Biochemist: The target is the putative 10 kDa chaperonin subunit of Entamoeba: MAKIKPTGDMVLVQHYTTQTVNGIILAEQKNDKFQQGMVVSINTDNNPMKLKIGNHVIFGGSPATTFIADKKSYSLLKQHDIFAKIE

The starting nanobody is: QVQLQESGGGLVQAGGSLRLSCAASGTTSGIVVMGWYRQAPGKEREFVAAISIVLDAEYADSVKGRFTISRDNAKNTVYLQMNSLKPEDTAVYYCAVLRMLGSRGSSRRYWGQGTQVTVSS

The two are predicted to dock like this:
């Protein structure tokens, strides 16, 4: 997997599992306002929310970049798009 | 069910080095974070280091510059290289992994049985 390191106030989050049926991504309409994931990389030089690797976060529904790598879904987010950490 | 097996603990003189290993087996799909915690007698278990599936690492302030965490994703194994060991590093060291479960934000932390590290003056 390519090494992706956030810049600025960005953070890399791995989404919880993406479901598909016959190659079509299933979307749940009432959950499209927020998403959940686990923090996998941070920029320690600009970490205003003091996030840590392994934090479980809830974030906005339109992240700057969402992509699939190695069958896992990731988002590169501005930290201000994170609504909450689940402890 | 994830099973964790630590190895590499032991007795070492102050200033010495040890390398801990922890191999995960069983249901290892979905492991995202691997790491180490430690517990000295009479103290709470404390964070030492963690490394994510994308190989970004985090350390407790007390071990920065002395300890290095690494992982082999193909083997589901995490390592902790401990250099410049001090008597205050004496503890049982626990491997921990954080595994994502299913699609609804479920995750589970698994712990090893621990390996003793003793640093004599």
């Amino acid at each position: 997997m390519a090494k992706i390191k956030p810049t600025g106030d960005m953070v890399l989050v791995q989404h919880y599992t993406t479901q598909t049926v016959n190659g079509i991504i299933l979307a749940e309409q009432k959950n499209d306002k927020f998403q959940q994931g686990m923090v996998v990389s941070i920029n320690t030089d600009n970490n205003p929310m003091k996030l840590k690797i392994g934090n479980h976060v809830i974030f906005g529904g339109s992240p700057a970049t969402t992509f699939i790598a190695d069958k896992k879904s990731y988002s590169l987010l501005k930290q201000h798009d994170i609504f909450a950490k689940i402890e | 069910q994830v099973q964790l097996q630590e190895s590499g603990g032991g007795l070492v003189q102050a200033g010495g080095s040890l390398r801990l290993s922890c191999a995960a087996s069983g249901t290892t799909s979905g492991i995202v974070v691997m790491g180490w915690y430690r517990q000295a007698p009479g103290k709470e278990r404390e964070f030492v280091a963690a490394i994510s599936i994308v190989l970004d690492a985090e350390y407790a302030d007390s071990v920065k510059g002395r300890f290095t965490i690494s992982r082999d994703n193909a083997k589901n194994t995490v390592y902790l290289q401990m250099n410049s060991l001090k008597p205050e590093d004496t503890a049982v060291y626990y491997c921990a992994v954080l595994r994502m479960l299913g699609s609804r934000g479920s995750s589970r932390r698994y712990w090893g049985q621990g390996t003793q590290v003793t640093v004599s003056s």

Where do they meet?

Structural biologist: All structures and outcomes here are computed, not measured. Numbering runs sequentially along each chain, without an antibody scheme. The nanobody's CDR loops cover target strands bearing Met38 and Val40, with CDR2 reaching target Ile53 and CDR3 reaching target Tyr16. Each candidate makes substitutions in the template, the best nanobody so far.

Biochemist: How would you label proline in place of Met100 with glutamate in place of Ser107?

Structural biologist: Predicted detrimental. In CDR3, proline keeps methionine's contact with target Tyr16 but loses Gln14 and Met38, and the glutamate finds no steady partner to compensate.

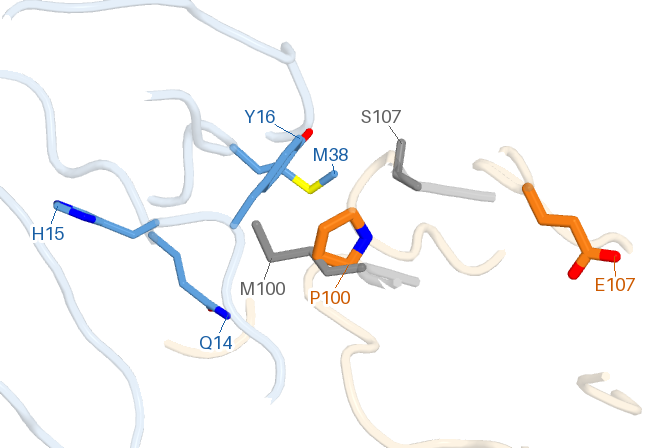
Proline in place of Met100 and glutamate in place of Ser107 near target Tyr16 and Met38, with old side chains gray, new ones orange and target residues blue. The close-ups each come from a single predicted structure, whose polar contacts are dashed; the discussion ignores those that don't recur across predictions.

Biochemist: Is affinity gained or lost with asparagine in place of Gly30, phenylalanine in place of Asp56 and proline in place of Met100?

Structural biologist: A large gain is predicted, making this the template. In CDR2, Phe56 trades aspartate's hydrogen bonds and salt bridge to target Lys5 for packing against target Ser41, Ile42, Thr44 and Ile53. In CDR1, Asn30 adds a hydrogen bond to target Gln14. Burying a ring beside two isoleucines plausibly helps, though no substitution is isolated.

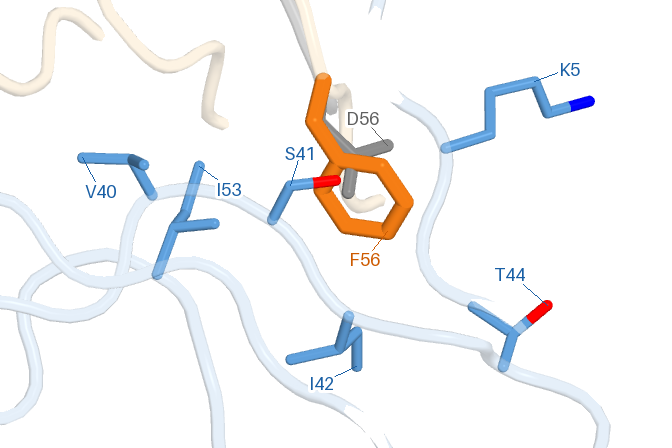
Phenylalanine in place of Asp56, near target Lys5, Ile42 and Ile53.

Biochemist: Any benefit from glycine in place of Leu55, aspartate in place of Phe56 and alanine in place of Arg99?

Structural biologist: None; it's a large predicted liability. Aspartate recovers its polar bonds but packs less widely. Neither Leu55 nor Arg99 steadily contacts the target, so I suspect the missing ring, although they could affect loop shape.

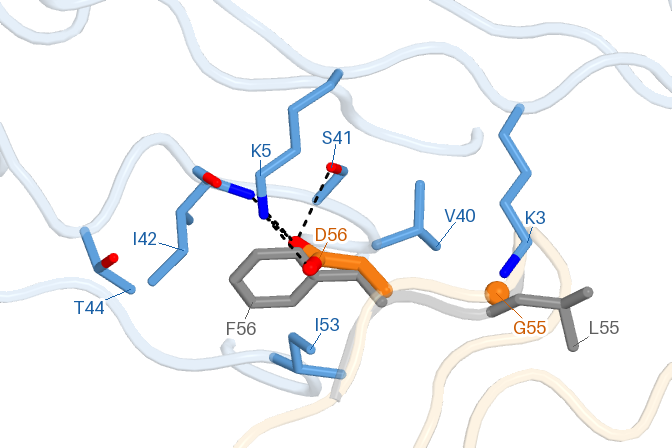
Aspartate in place of Phe56 and glycine in place of Leu55, near target Lys3, Lys5 and Ser41.

Biochemist: Your verdict on aspartate in place of Asn30, leucine in place of Phe56 and isoleucine in place of Ser107?

Structural biologist: Strongly detrimental, as modelled. No reliable binding arrangement emerges, so the new contacts are unknown. Leucine may be a poor stand-in for a flat ring.

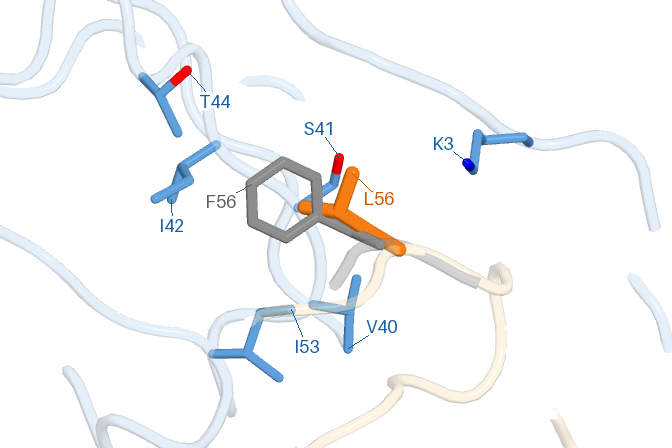
Leucine in place of Phe56, near target Ile42 and Ile53.

Biochemist: Does affinity rise with leucine in place of Phe56 and tyrosine in place of Glu58?

Structural biologist: Predicted affinity falls steeply, and the docking is uncertain. Both original residues lean on target Ile53, so this may disturb two neighboring supports.

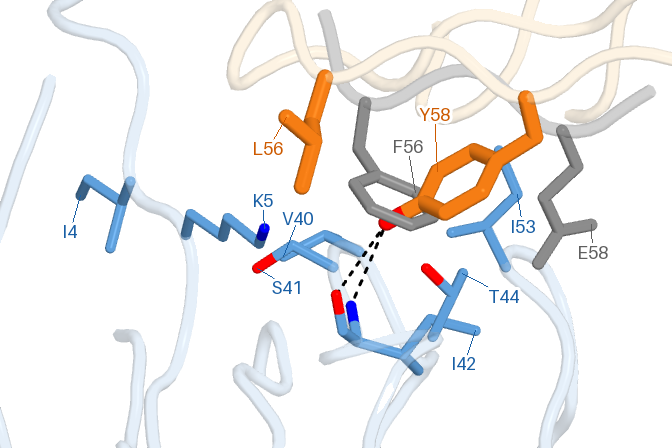
Leucine in place of Phe56 and tyrosine in place of Glu58, near target Ile42 and Ile53.

Biochemist: Anything gained from arginine in place of Ser52 and alanine in place of Gly105?

Structural biologist: No, a heavy computed loss, without a dependable placement. Ser52 hydrogen-bonds to the target's Val40 backbone, where arginine may not fit. Gly105's backbone bond to target His56 could also suffer.

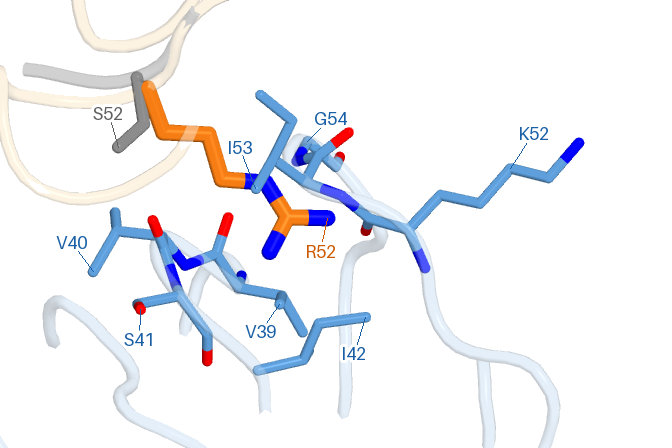
Arginine in place of Ser52, overlaid on the template's pose near target Val40 and Ile53.

Biochemist: How do you rate phenylalanine in place of Ala50 with tryptophan in place of Phe56?

Structural biologist: Highly detrimental in the prediction, which settles on no clear complex. Both positions already touch target Ile53, so enlarging them may crowd it.

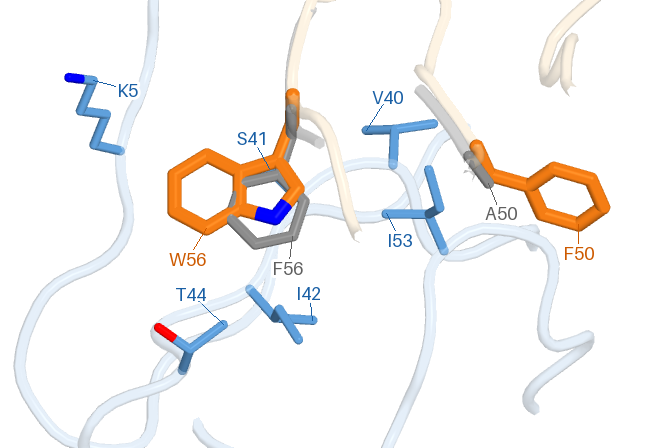
Tryptophan in place of Phe56 and phenylalanine in place of Ala50, near target Ile42 and Ile53.

Biochemist: Gain or loss with methionine in place of Ile51 and arginine in place of Ser103?

Structural biologist: Neither is predicted, so the template stays. Position 51 only grazes target Ile53 either way. Arginine loses serine's contact with target Thr17, which appears dispensable.

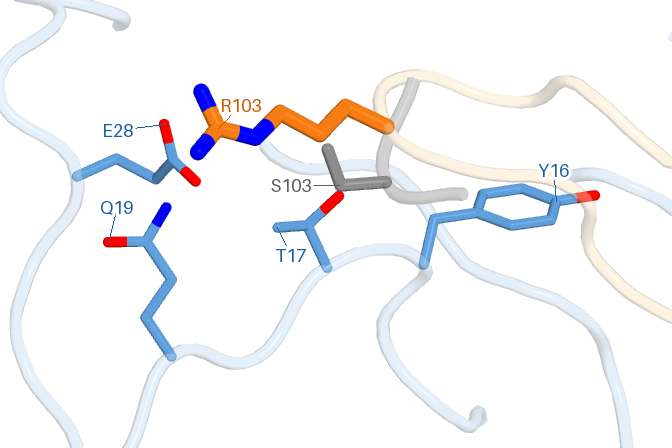
Arginine in place of Ser103, near target Tyr16 and Thr17.

Biochemist: Any benefit from alanine in place of Ser103 and glutamate in place of Ser107?

Structural biologist: Yes, a predicted benefit, and both carry forward. Ala103 merely brushes the target, but Glu107 reaches farther than serine, hydrogen-bonding to target Tyr16 and His56. It and Pro100 also pack against target Met38. That glutamate has no steady partner in the first candidate, so its value may depend on the surrounding interface.

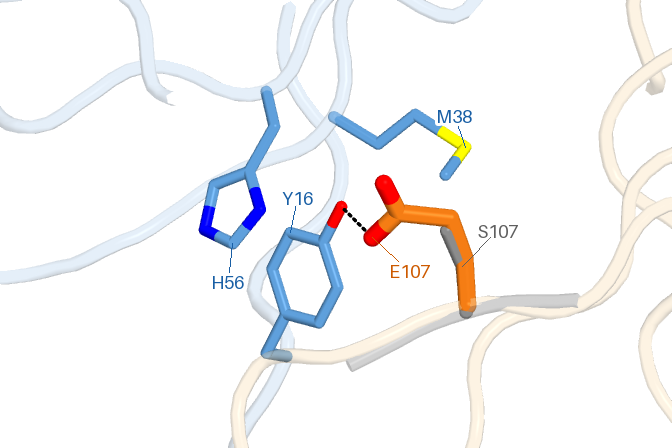
Glutamate in place of Ser107, near target Tyr16, Met38 and His56.

Biochemist: Which label fits leucine in place of Ile51, isoleucine in place of Leu55 and tryptophan in place of Phe56?

Structural biologist: Severely detrimental, by prediction, with no trustworthy pose. Of the three original residues, only Phe56 packs substantially against the target, and tryptophan may be too bulky there.

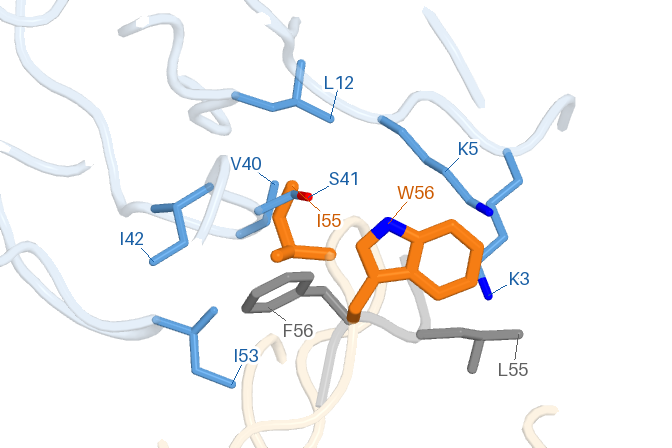
Tryptophan in place of Phe56 and isoleucine in place of Leu55, overlaid on the template's pose near target Lys3 and Ile53.

Biochemist: Where does affinity go with glutamate in place of Asn30, tryptophan in place of Val54 and methionine in place of Phe56?

Structural biologist: Far down, as computed, leaving the complex unresolved. Val54 nestles among target Met1, Leu12 and Val40, a hydrophobic spot that tryptophan might overfill, though all three substitutions alter contacting residues.

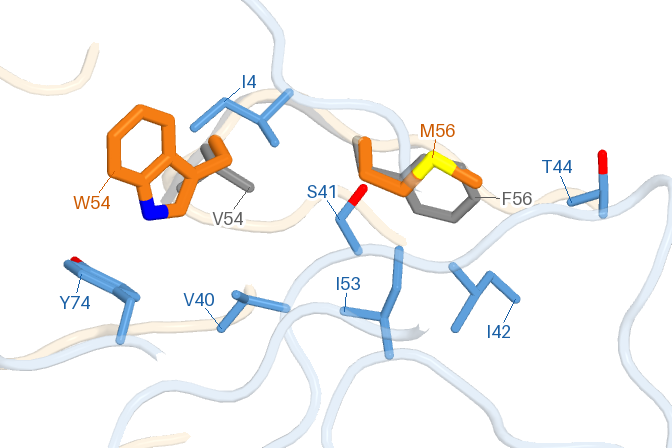
Tryptophan in place of Val54 and methionine in place of Phe56, near target Val40, Ile53 and Tyr74.

Biochemist: Any advantage to methionine in place of Leu55, glutamine in place of Glu58 and alanine in place of Gly105?

Structural biologist: None; it's an expected liability. Glutamine preserves glutamate's contacts. However, position 105 loses its backbone bond to target His56, and Glu107 lets go of target Tyr16 and Met38. CDR3 may need glycine's backbone freedom.

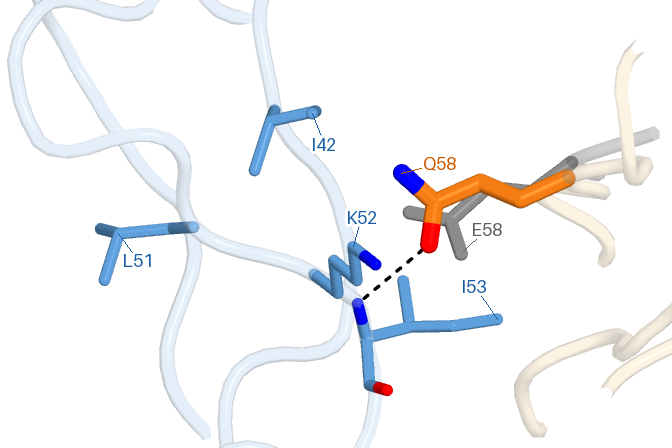
Glutamine in place of Glu58, near target Lys52 and Ile53.

Biochemist: How would you class leucine in place of Ser52, valine in place of Phe56 and arginine in place of Glu58?

Structural biologist: Predicted very detrimental, with a pose too uncertain to interpret. Possible causes are crowding at 52, lost ring packing, and a positive charge beside target Lys52.

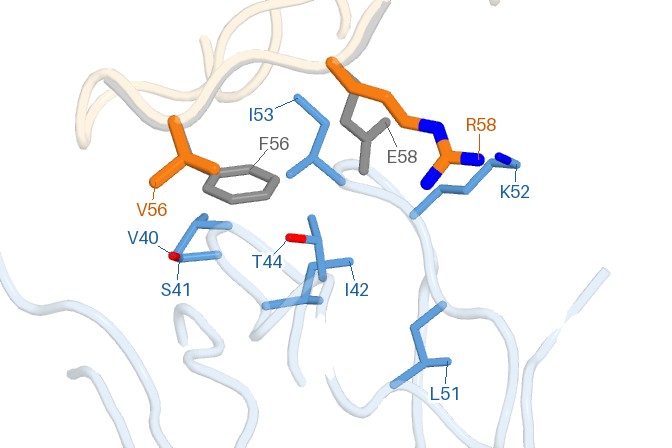
Arginine in place of Glu58 and valine in place of Phe56, overlaid on the template's pose near target Lys52 and Ile53.

Biochemist: Does affinity shift with methionine in place of Pro100 and proline in place of Ala103?

Structural biologist: Not appreciably in the model, so neither is kept. Methionine adds contacts with target Gln14 and His15, and Pro103's backbone bonds to target Thr17. Meanwhile Asn30 loses its contacts, perhaps offsetting those additions.

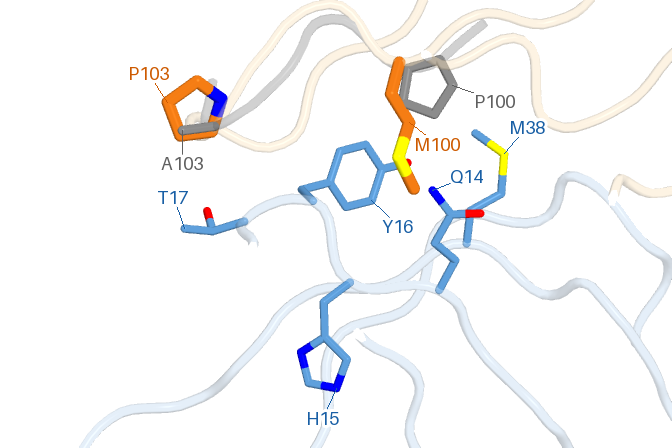
Methionine in place of Pro100 and proline in place of Ala103, near target Gln14, Tyr16 and Thr17.

Biochemist: Any help from phenylalanine in place of Ala50, leucine in place of Val54 and isoleucine in place of Leu98?

Structural biologist: No, a major predicted setback, with no convincing docking. All three original residues pack against the target, Leu98 against its Met38 and Gly54. The replacements remain hydrophobic, suggesting that shape matters too.

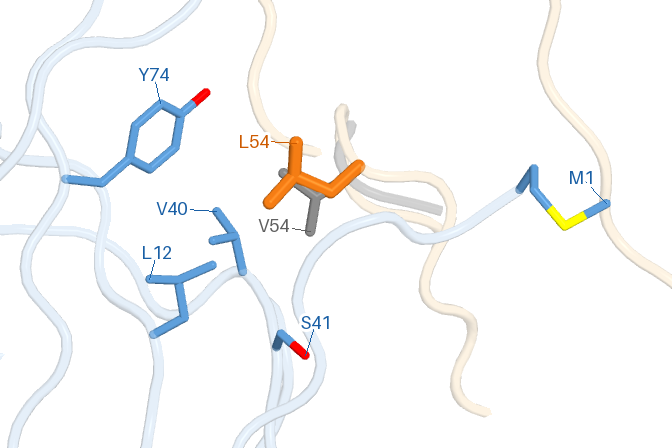
Leucine in place of Val54, near target Met1, Leu12 and Val40.

Biochemist: Your label for glycine in place of Asn30 and serine in place of Glu107?

Structural biologist: Detrimental, as computed. These reversions remove side-chain hydrogen bonds to target Gln14, Tyr16 and His56. That suggests the bonds are useful, without showing which position matters more.

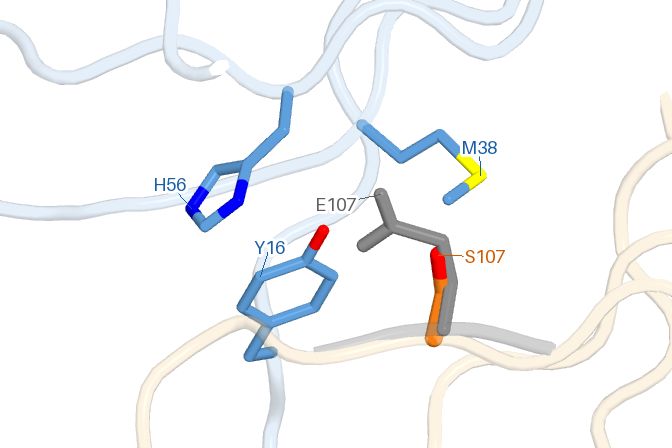
Serine in place of Glu107, near target Tyr16, Met38 and His56.

Biochemist: Tighter or weaker with tyrosine in place of Gly105, phenylalanine in place of Ser106 and phenylalanine in place of Glu107?

Structural biologist: Predicted weaker. Tyr105 rests on target Tyr16, and Phe107 on target Gly37, Met38 and His56, while Phe106 finds no lasting partner. The packing apparently cannot repay the hydrogen bonds lost at 105 and 107.

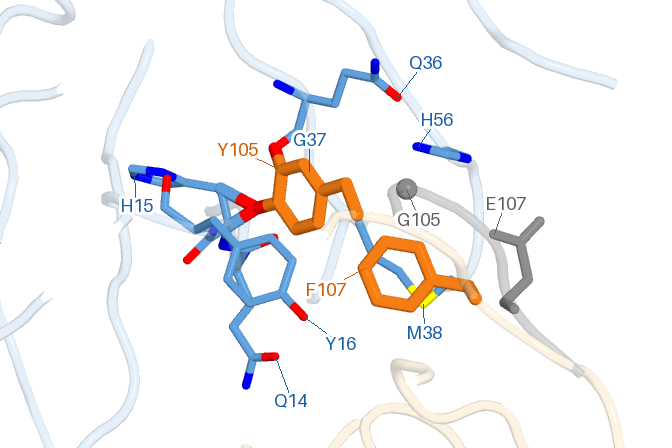
Tyrosine in place of Gly105 and phenylalanine in place of Glu107, near target Tyr16, Met38 and His56.

Biochemist: Any benefit from histidine in place of Phe56 and phenylalanine in place of Glu107?

Structural biologist: None; the modelled penalty is large. Histidine keeps most of Phe56's contacts but loses target Thr44, and its polar ring may suit the isoleucines less well. Phe107 again packs without glutamate's hydrogen bonds.

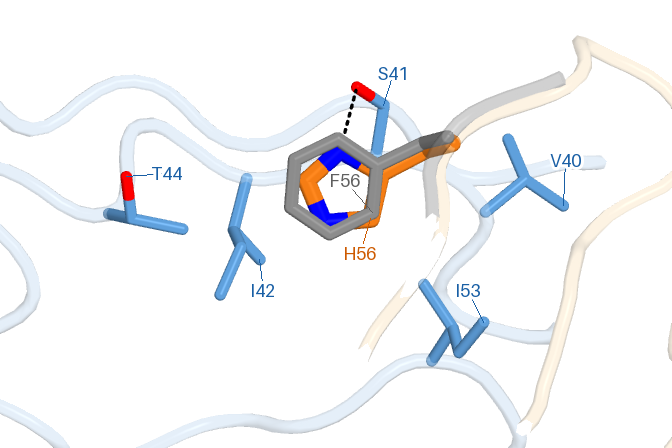
Histidine in place of Phe56, near target Ile42, Thr44 and Ile53.

Biochemist: Which design is best overall?

Structural biologist: The one carrying Asn30, Phe56, Pro100, Ala103 and Glu107, predicted to bind far better than the start: QVQLQESGGGLVQAGGSLRLSCAASGTTSNIVVMGWYRQAPGKEREFVAAISIVLFAEYADSVKGRFTISRDNAKNTVYLQMNSLKPEDTAVYYCAVLRPLGARGSERRYWGQGTQVTVSS

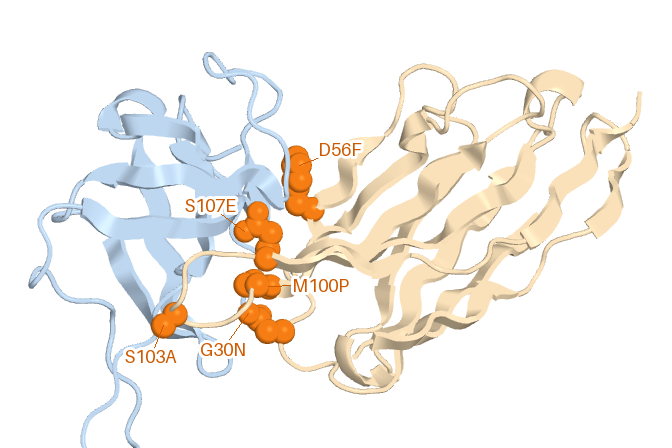
The final complex, with the target pale blue, the nanobody pale orange and side chains differing from the start as orange spheres.

Biochemist: So what does this target want from a binder?

Structural biologist: Since the substitutions come in groups, individual preferences are inferred. The predictions favor a closely fitted CDR2: phenylalanine at 56 against target Ile42 and Ile53, small residues at 50 and 52, and valine at 54 against target Leu12 and Val40. Glutamate at 58 supplies a hydrogen bond to the target backbone, while the binder's Val32, Val33 and Leu98 provide hydrophobic packing.

Around that core, they favor hydrogen bonding: asparagine at 30 toward target Gln14, glycine at 105 toward target His56, and glutamate at 107 toward target Tyr16 and His56. Binder positions 51, 100 and 103 look more tolerant.

They argue against adding bulk at 50, 52 or 54, trading CDR3's hydrogen bonds for aromatic packing, and especially replacing Phe56, since every candidate that does so is predicted to fare far worse.